User: The target is the HPt domain-containing protein from Tessaracoccus.
Target sequence: MSTVPVLDARVLGRLGDDLGDPVLLCTFVDRYADLLQSRIARVEHALAAHDLEDWHDAALSLRTSSAMAGAAALAELVSELQETVEENPLADVAWLCNDKLSSAILELKVLAEETNARLRAFVEGVTERTSRGQSPWSPA
Starting binder sequence: SEAEEELEEALEELREAIEEANEEEDEERKKSKLQKAIDRLEKAIDESGANEKARRLIKFLKKLSTKKPEHFAFMLDLLEIIMDIIR

Folding the sequences together gives this model.
């Protein structure tokens, strides 16, 4: 079983290479980090409201944005939640698994805090290395 | 202005195309819808005089749409960033 890191810096490095601009990379990372809590709140709200259409959109948004931002552990956790919800298509997942739902949402929130902390540190590192004329995505 | 109106229409068209592509099973139609909408947005950005960051993001969006069109939510994120840069 492979270990899924909280932040996969290789993904961010490739995104930075694709964008060709460390300012654009930092803008994306900062925006992802800024939106992360609201995306989790949308997931929580959709499940609490029994709104499966909004749940689908919210989960997809959170999972795919996390994957592209290098938030691999968070993306995996959302995938696991999606499987749980989809395995019970005839049941009200929010009602059926209220303790499990609360636990999963708490787990998402905890992981999101760690993810944001690492993303902010990554941005600080890129900014610092760029101001020194060094490679933006290489660790010091 | 007319350029700003065209830009808003292109942004809305791309959002709709991304959402429709998420539901589309035909891979050729999915890619065609996305590419057409992205091309319109690129043209509108060029005509509006939008900054270089928006152009780089749209270039990346074009690349993503051809390789991994199933990343629809991430494409919506890029669109939001483009909107924030332009505004």
């Amino acid at each position: 079983m492979s270990t899924v890191p909280v932040l996969d810096a290789r993904v961010l490095g490739r995104l930075g290479d694709d964008l060709g601009d460390p300012v654009l990379l930092c803008t994306f990372v900062d925006r992802y980090a800024d939106l992360l809590q609201s995306r989790i709140a949308r997931v929580e709200h959709a499940l609490a409201a029994h709104d499966l259409e909004d749940w689908h959109d919210a989960a997809l948004s959170l999972r795919t944005s996390s994957a592209m931002a290098g938030a691999a552990a968070l993306a995996e956790l959302v995938s696991e939640l999606q499987e749980t919800v989809e395995e019970n298509p005839l049941a009200d997942v929010a009602w059926l698994c209220n303790d499990k739902l609360s636990s999963a949402i708490l787990e998402l929130k905890v992981l999101a805090e760690e993810t944001n902390a690492r993303l902010r540190a990554f941005v600080e590192g890129v900014t610092e290395r760029t101001s020194r004329g060094q490679s933006p995505w290489s660790p010091a | 202005s007319e350029a700003e109106e065209e830009l808003e229409e292109a942004l809305e068209e791309l959002r709709e195309a991304i959402e429709e592509a998420n539901e589309e099973e035909d891979e050729e139609r999915k890619k065609s819808k996305l590419q057409k909408a992205i091309d319109r947005l690129e043209k509108a950005i060029d005509e509006s005089g939008a900054n270089e960051k928006a152009r780089r993001l749209i270039k990346f969006l074009k690349k993503l749409s051809t390789k991994k069109p199933e990343h629809f939510a991430f494409m919506l994120d890029l669109l939001e960033i483009i909107m924030d840069i332009i505004r």
Every structure and every binding result discussed here comes out of a model; none has been measured. What happens with the double mutant K53L, D77H?

Model: It is predicted to bind worse than the starting design, so the start remains the working design. K53, on the binder's helix 3, lies against the target's V23 and L24. D77, on helix 4, forms a salt bridge with the target's R39. The model finds no dependable placement for either L53 or H77, so the new contacts can't be read. One likely cost is the loss of D77's negative charge opposite R39, but the two substitutions come together and neither can be blamed alone.

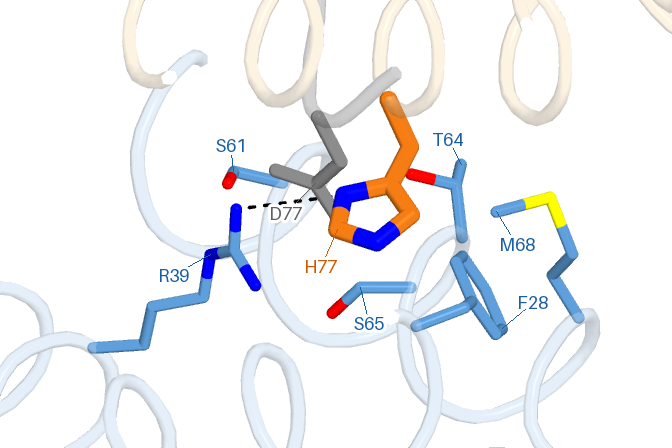
Close-up of D77H, with the old side chain in gray, the new one in orange and the target's F28, R39, S61, T64, S65 and M68 in blue. In every panel, a dashed line is a polar contact in that particular model; the discussion ignores those that don't recur across predictions.

User: Next, a single substitution on helix 3: R56M. How does it do?

Model: Predicted binding is weaker, and the working design stays as it is. R56 does two jobs: its side chain hydrogen-bonds to the backbone of the target's L19, and it also rests on L24. M56 has no reliable modelled position. Methionine could still offer a greasy surface to L24, but it can't replace arginine's charge or its hydrogen bond, which probably accounts for the loss.

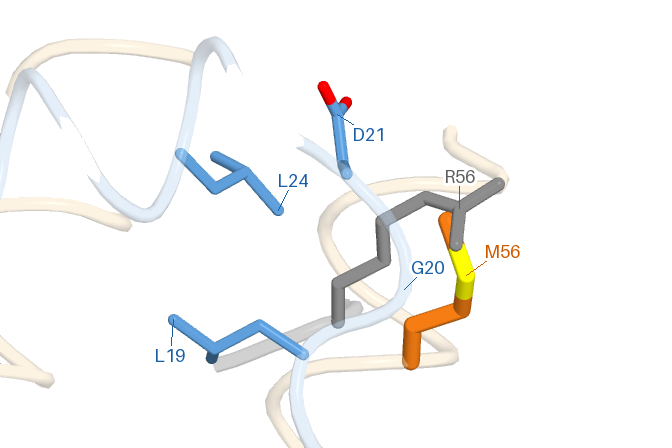
Close-up of R56M, with the target's L19, G20, D21 and L24.

User: Now a triple mutant: R56K on helix 3, with E80G and D84E on helix 4.

Model: This one is a better predicted binder, and it becomes the working design. K56 gives up the hydrogen bond to L19's backbone but forms a salt bridge with the target's D21 and keeps its contact with L24. Position 80 has only a marginal contact with the target's R31, before and after. E84 keeps the salt bridge that D84 makes with R31. D77, itself unchanged, gains a salt bridge and a backbone hydrogen bond to R31. The new charge pairs plausibly help, though the trio can't be split into separate contributions.

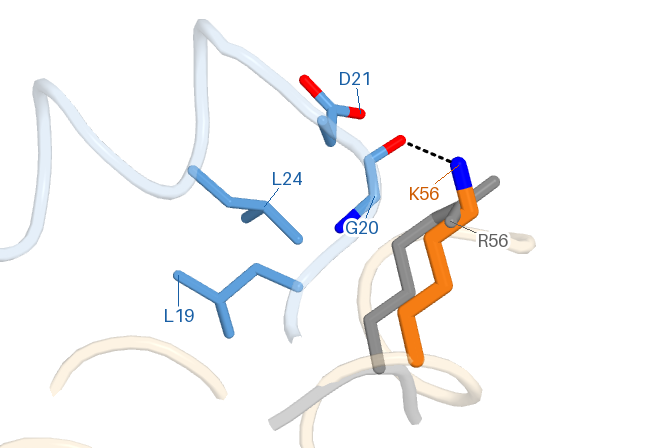
Close-up of R56K, with the target's L19, G20, D21 and L24.

User: Back to position 53, this time with K53N.

Model: A predicted loss; the substitution is not kept. In the working design K53 forms a salt bridge with the target's D21 and lies on L24. N53 still touches L24, but the salt bridge is gone, and D77 over on helix 4 no longer packs against R31. Asparagine is shorter than lysine and carries no charge, so the missing partner for D21 is the likeliest reason.

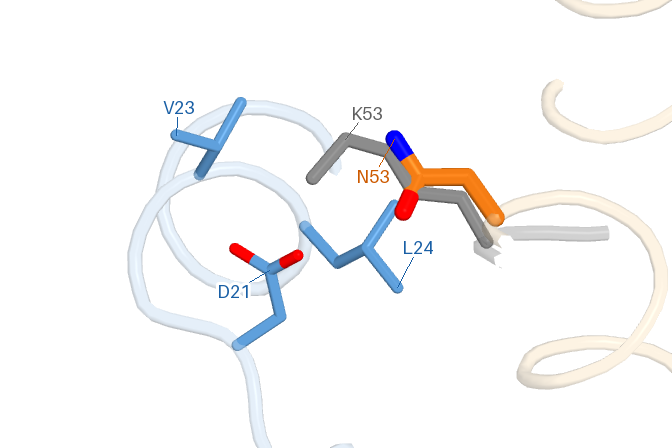
Close-up of K53N, with the target's D21, V23 and L24.

User: What about a substitution that preserves the charge on helix 4, D77E?

Model: It is predicted to destabilize the complex, so D77 stays. D77 has salt bridges with the target's R31 and R39, packs against R31, and has a backbone hydrogen bond to R31. E77 keeps both salt bridges but loses the packing and the backbone hydrogen bond. Since the charge is the same, the extra length of glutamate is the probable culprit: here the size of the acid seems to matter as well as its sign.

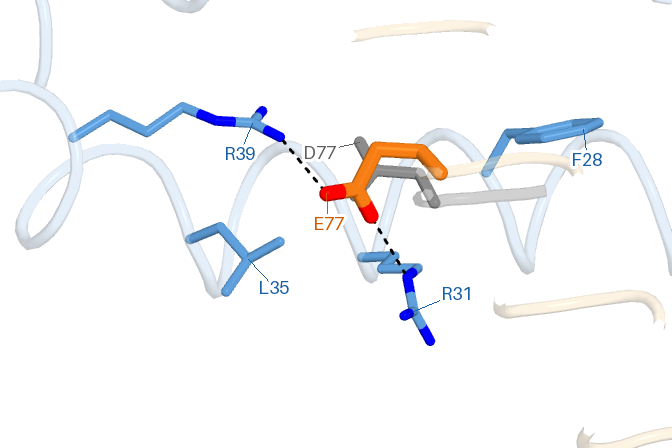
Close-up of D77E, with the target's F28, R31, L35 and R39.

User: Consider two substitutions on helix 3 together: K53L and F60I.

Model: Predicted binding is far weaker, and the working design is unchanged. K53 contributes the salt bridge with the target's D21 and the contact with L24. F60 presses its ring against L15, D18 and L19. Neither L53 nor I60 settles into a trustworthy position. Leucine can't pair with D21, and isoleucine is smaller than phenylalanine and lacks its ring. Either change could hurt, and this mutant doesn't say which matters more.

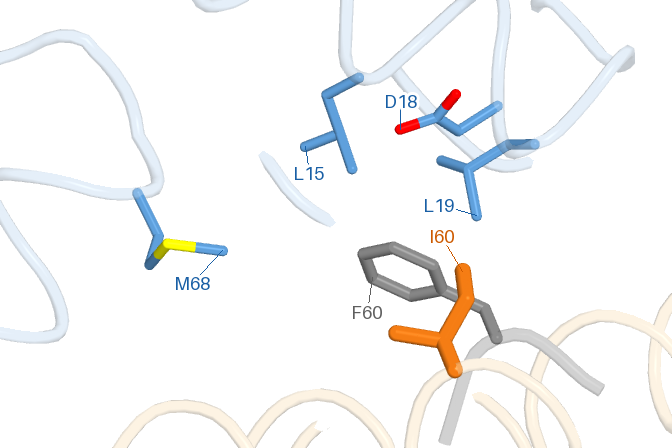
Close-up of F60I, with the target's L15, D18, L19 and M68.

User: And a pair split across the two helices, K56E with I81V?

Model: This is a much poorer predicted binder, and it is set aside. K56 pairs with the target's D21 and rests on L24, while I81 on helix 4 nestles among T27, F28 and R31. The model is unsure where E56 and V81 go. Putting a negative charge near D21, where a positive one sits now, would be expected to repel. The valine is a milder change, losing a little greasy bulk, but its share of the damage is unknown.

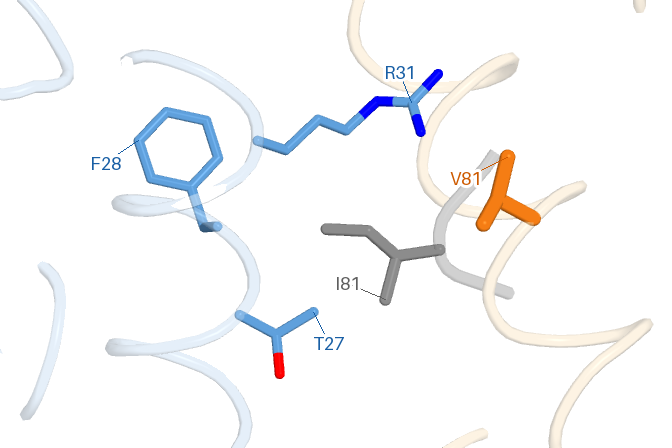
Close-up of I81V, laid onto the earlier design's pose, with the target's T27, F28 and R31.

User: Two tryptophans on helix 4 next: D77W and G80W.

Model: A large predicted loss, so neither is carried forward. D77 holds the salt bridges with the target's R31 and R39, whereas G80 only grazes R31. The model can't place either tryptophan with confidence. W77 removes the negative charge that faces two arginines, which is a reasonable suspect. Whether W80 harms or helps can't be told from this pair.

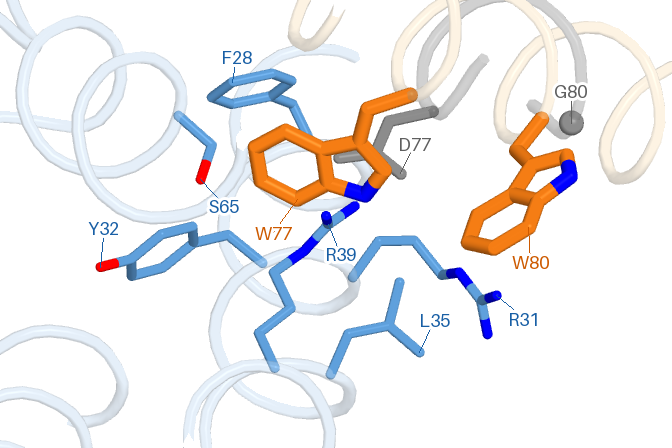
Close-up of D77W and G80W, with the target's F28, R31, Y32, L35, R39 and S65.

User: Position 53 again, now swapping one positive residue for another: K53R.

Model: Predicted binding is stronger, and R53 joins the working design. The salt bridge with the target's D21 survives, and the side chain now packs on D21 and V23 as well as L24. In exchange, D77 loses its backbone hydrogen bond to R31. Arginine has lysine's charge but a larger side chain, so the wider contact is a fair explanation for the gain.

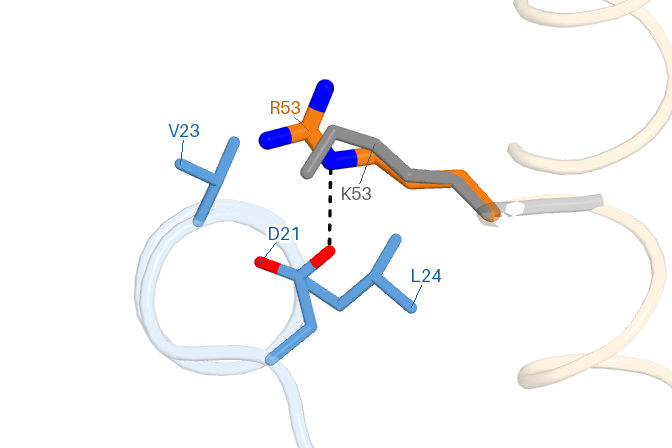
Close-up of K53R, with the target's D21, V23 and L24.

User: Now three substitutions on helix 3 at once: R53N, F60A and K63R.

Model: The complex is predicted to be strongly destabilized, and the working design stands. R53 covers D21, V23 and L24 on the target; F60 sits against L15, D18 and L19; K63 forms a salt bridge with D18. None of the three replacements gets a dependable pose. R53N drops a charge and F60A removes most of a large aromatic side chain, so both are plausible causes. K63R keeps its charge, and its own effect stays hidden.

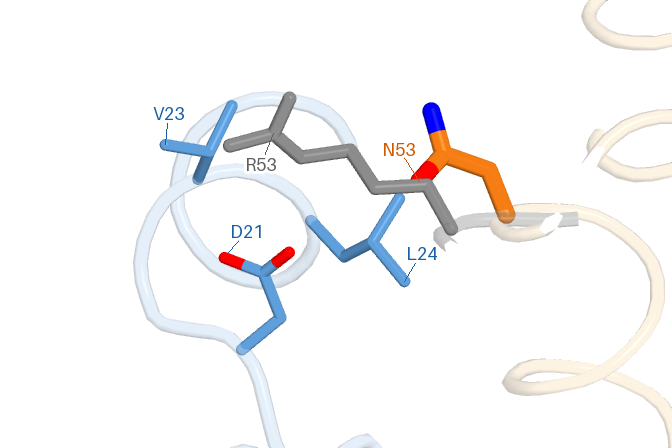
Close-up of R53N, with the target's D21, V23 and L24.

User: On helix 4, how does F74I with G80S fare?

Model: It is predicted to bind far better, and both substitutions enter the working design. F74 touches the target's F28 and M68; I74 keeps those two and adds T64 and S65. At position 80, where glycine has only a glancing contact, S80 forms a hydrogen bond to R31. The smaller isoleucine may sit closer to this patch than the bulky ring does, but with two changes at once the credit is shared for now.

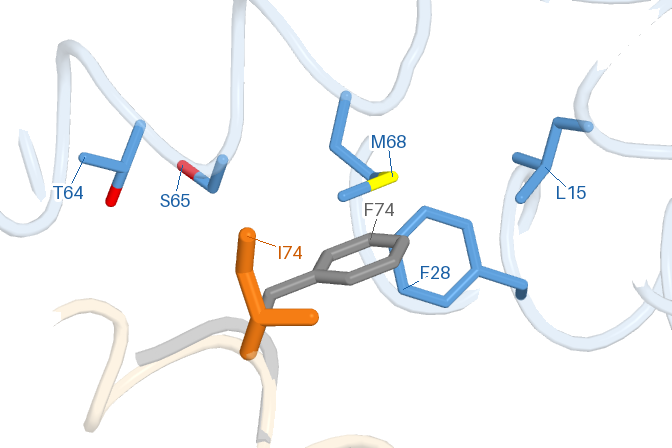
Close-up of F74I, with the target's L15, F28, T64, S65 and M68.

User: Three more on the same helix: I74V, D77S and I81Y.

Model: Predicted binding drops sharply, and all three are left out. I74 covers F28, T64, S65 and M68 of the target; D77 packs on R31 and pairs with R39; I81 touches T27, F28 and R31. None of the new side chains is placed reliably. Serine has no charge to offer R39, which probably contributes. The valine and the tyrosine can't be judged separately here.

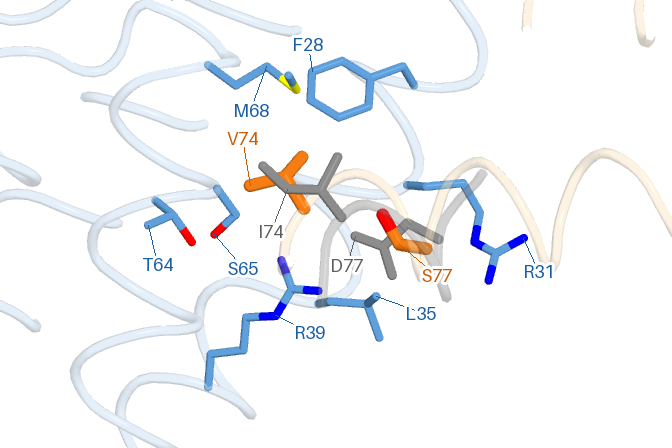
Close-up of I74V and D77S, with the target's F28, R31, L35, R39, T64, S65 and M68.

User: What if position 74 alone goes back to phenylalanine, I74F?

Model: It is a far poorer predicted binder, so I74 remains. F74 keeps F28 and M68 but loses the target's T64 and S65. This mutant isolates the position: with S80 in place, isoleucine is strongly favored over phenylalanine. The likely reason is size, with the flat, bulky ring meeting less of this mixed patch than the compact aliphatic chain.

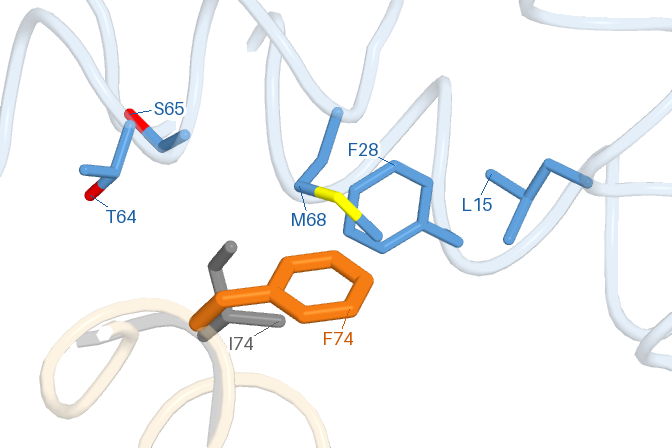
Close-up of I74F, with the target's L15, F28, T64, S65 and M68.

User: And the same I74F accompanied by K68D, in the loop before helix 4?

Model: Again a large predicted loss, and the working design doesn't change. K68 has no steady contact with the target, and neither does D68. F74 once more loses T64 and S65, while H71 in the same loop picks up a contact with M68 that doesn't rescue the mutant. I74F alone is already enough for a drop of this kind, so K68D's own effect can't be read.

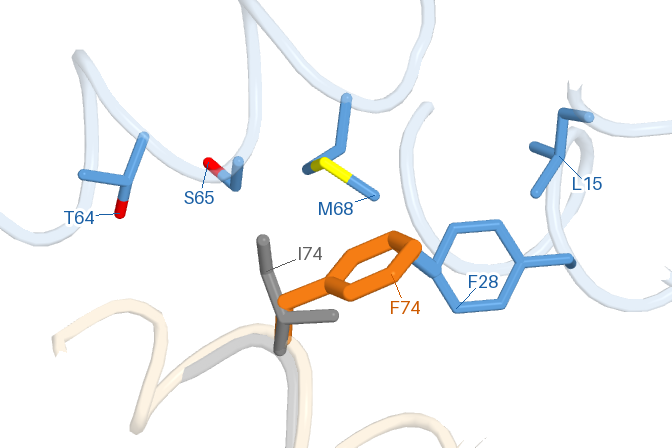
Close-up of I74F from the mutant that also carries K68D, with the target's L15, F28, T64, S65 and M68.

User: Let's take one charge off each helix: R53L and D77N.

Model: The predicted loss is large, and both charged residues stay. R53 has its salt bridge with the target's D21 and its packing on D21, V23 and L24; D77 packs on R31 and pairs with R39. L53 and N77 both lack a confident position. Each substitution is close to neutral in bulk but removes a charge that has an opposite partner on the target, which is the simplest explanation. The two effects remain tangled.

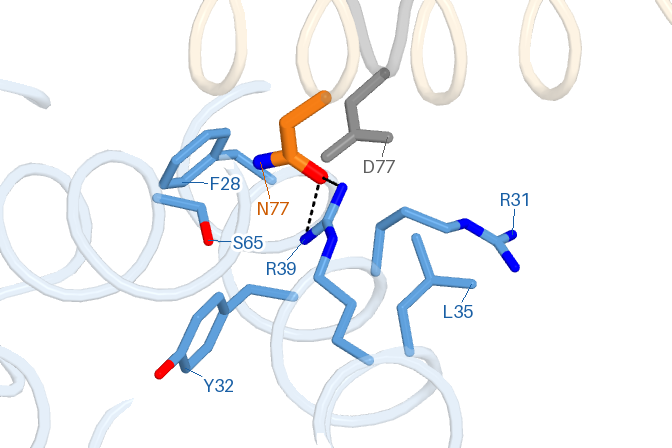
Close-up of D77N, with the target's F28, R31, Y32, L35, R39 and S65.

User: Position 80 on its own now: S80W.

Model: A predicted gain, and W80 becomes part of the working design. S80's hydrogen bond to the target's R31 disappears, and the tryptophan packs against R31 instead. D77 regains a salt bridge with R31, while I81 no longer touches that residue. A large aromatic surface lying on the arginine's side chain probably outweighs one small polar contact. Here, unlike in the earlier double tryptophan mutant, D77 is still present.

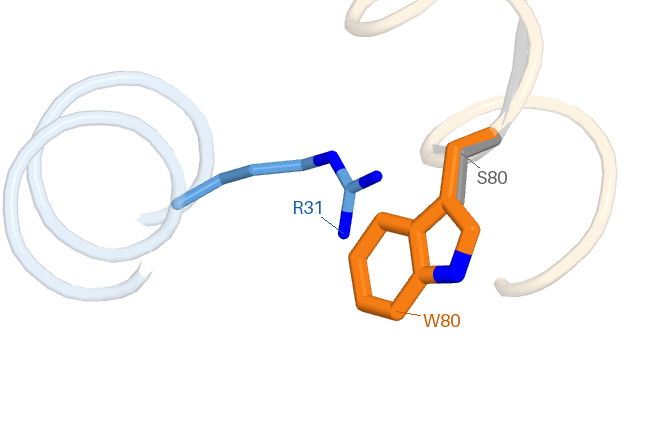
Close-up of S80W, with the target's R31.

User: Then E4I on helix 1, E52D on helix 3 and W80G on helix 4, all together?

Model: This mutant is predicted to bind worse, and none of it is kept. Positions 4 and 52 have no steady contact with the target, before or after. G80 only brushes R31, where W80 packs on it. D77 gains a backbone hydrogen bond to R31 and I81 touches R31 again, yet the balance is still negative. Losing the tryptophan's surface is the most visible cause, though the other two substitutions can't be cleared.

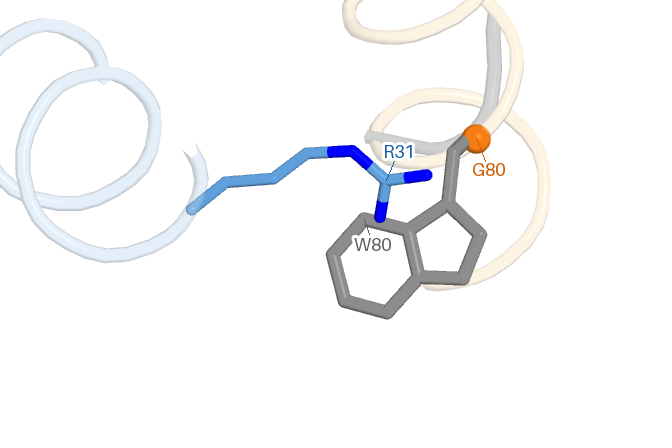
Close-up of W80G, with the target's R31.

User: And K56M, A73G and I81F?

Model: Predicted binding is far weaker, so the working design holds. K56 pairs with the target's D21, hydrogen-bonds to the backbone of G20 and lies on L24; A73, at the start of helix 4, touches S61; I81 packs on T27 and F28. None of the replacements has a dependable pose. Methionine can't supply the charge that D21 meets in lysine, a likely part of the loss, but the three effects can't be separated.

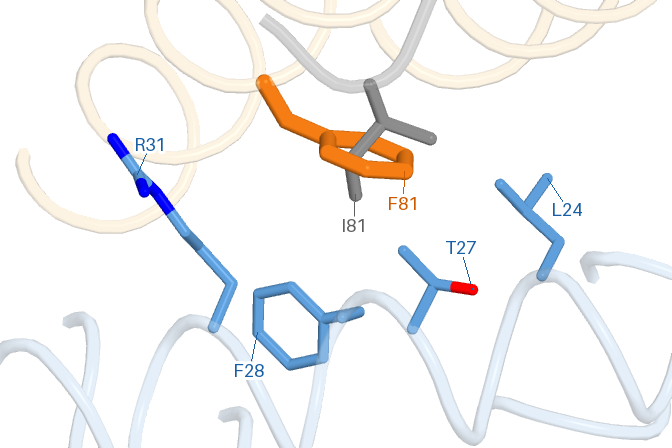
Close-up of I81F, with the target's L24, T27, F28 and R31.

User: Which design stands at the end, and how does it compare with the start?

Model: The best is the working design that S80W produces. It differs from the start by K53R, R56K, F74I, E80W and D84E, and it is predicted to bind far better.
Final binder sequence: SEAEEELEEALEELREAIEEANEEEDEERKKSKLQKAIDRLEKAIDESGANERARKLIKFLKKLSTKKPEHFAIMLDLLWIIMEIIR

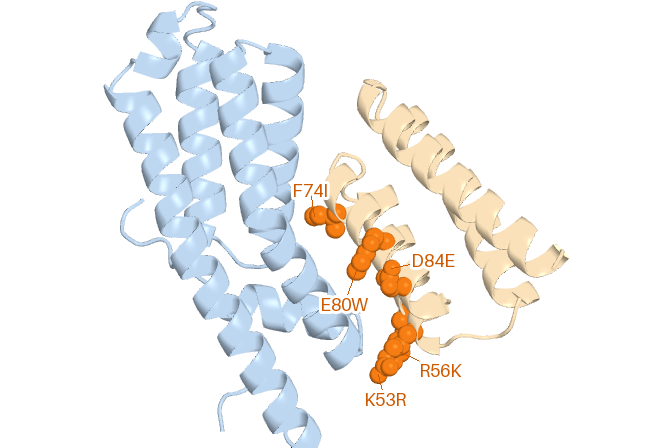
The whole final complex, with the target in pale blue, the binder in pale orange, and the side chains that differ from the start as orange spheres.

User: So what does this target want from a binder?

Model: The predictions favor two binder helices with different tasks. Helix 3 meets the target's acidic spots, D18 and D21, and the greasy residues beside them. Position 53 wants a long positive side chain: arginine beats lysine, and lysine beats asparagine, each in a single swap. Position 56 also favors a positive residue. Methionine loses there on its own, while the lysine arrives in a winning trio, so its advantage over arginine is less certain. F60 fills the space by L15, D18 and L19, and K63 pairs with D18; replacements at both appear only in losing combinations, so keeping them is the cautious choice.

Helix 4 meets the arginines, R31 and R39, and the patch around F28, T64, S65 and M68. Position 77 wants a negative charge of the right length, since aspartate outdoes glutamate directly. Position 74 wants isoleucine, with phenylalanine clearly worse when swapped alone and valine tried only in company. At position 80, tryptophan improves on serine by covering R31, provided D77 is there in that design. I81 is best left alone, although valine, tyrosine and phenylalanine have each been tried only alongside other changes.

What to avoid, on these predictions, is taking charge away from positions 53, 56 or 77, placing a negative charge opposite D21, or assuming that a bigger aromatic always helps: it does at 80, but not at 74.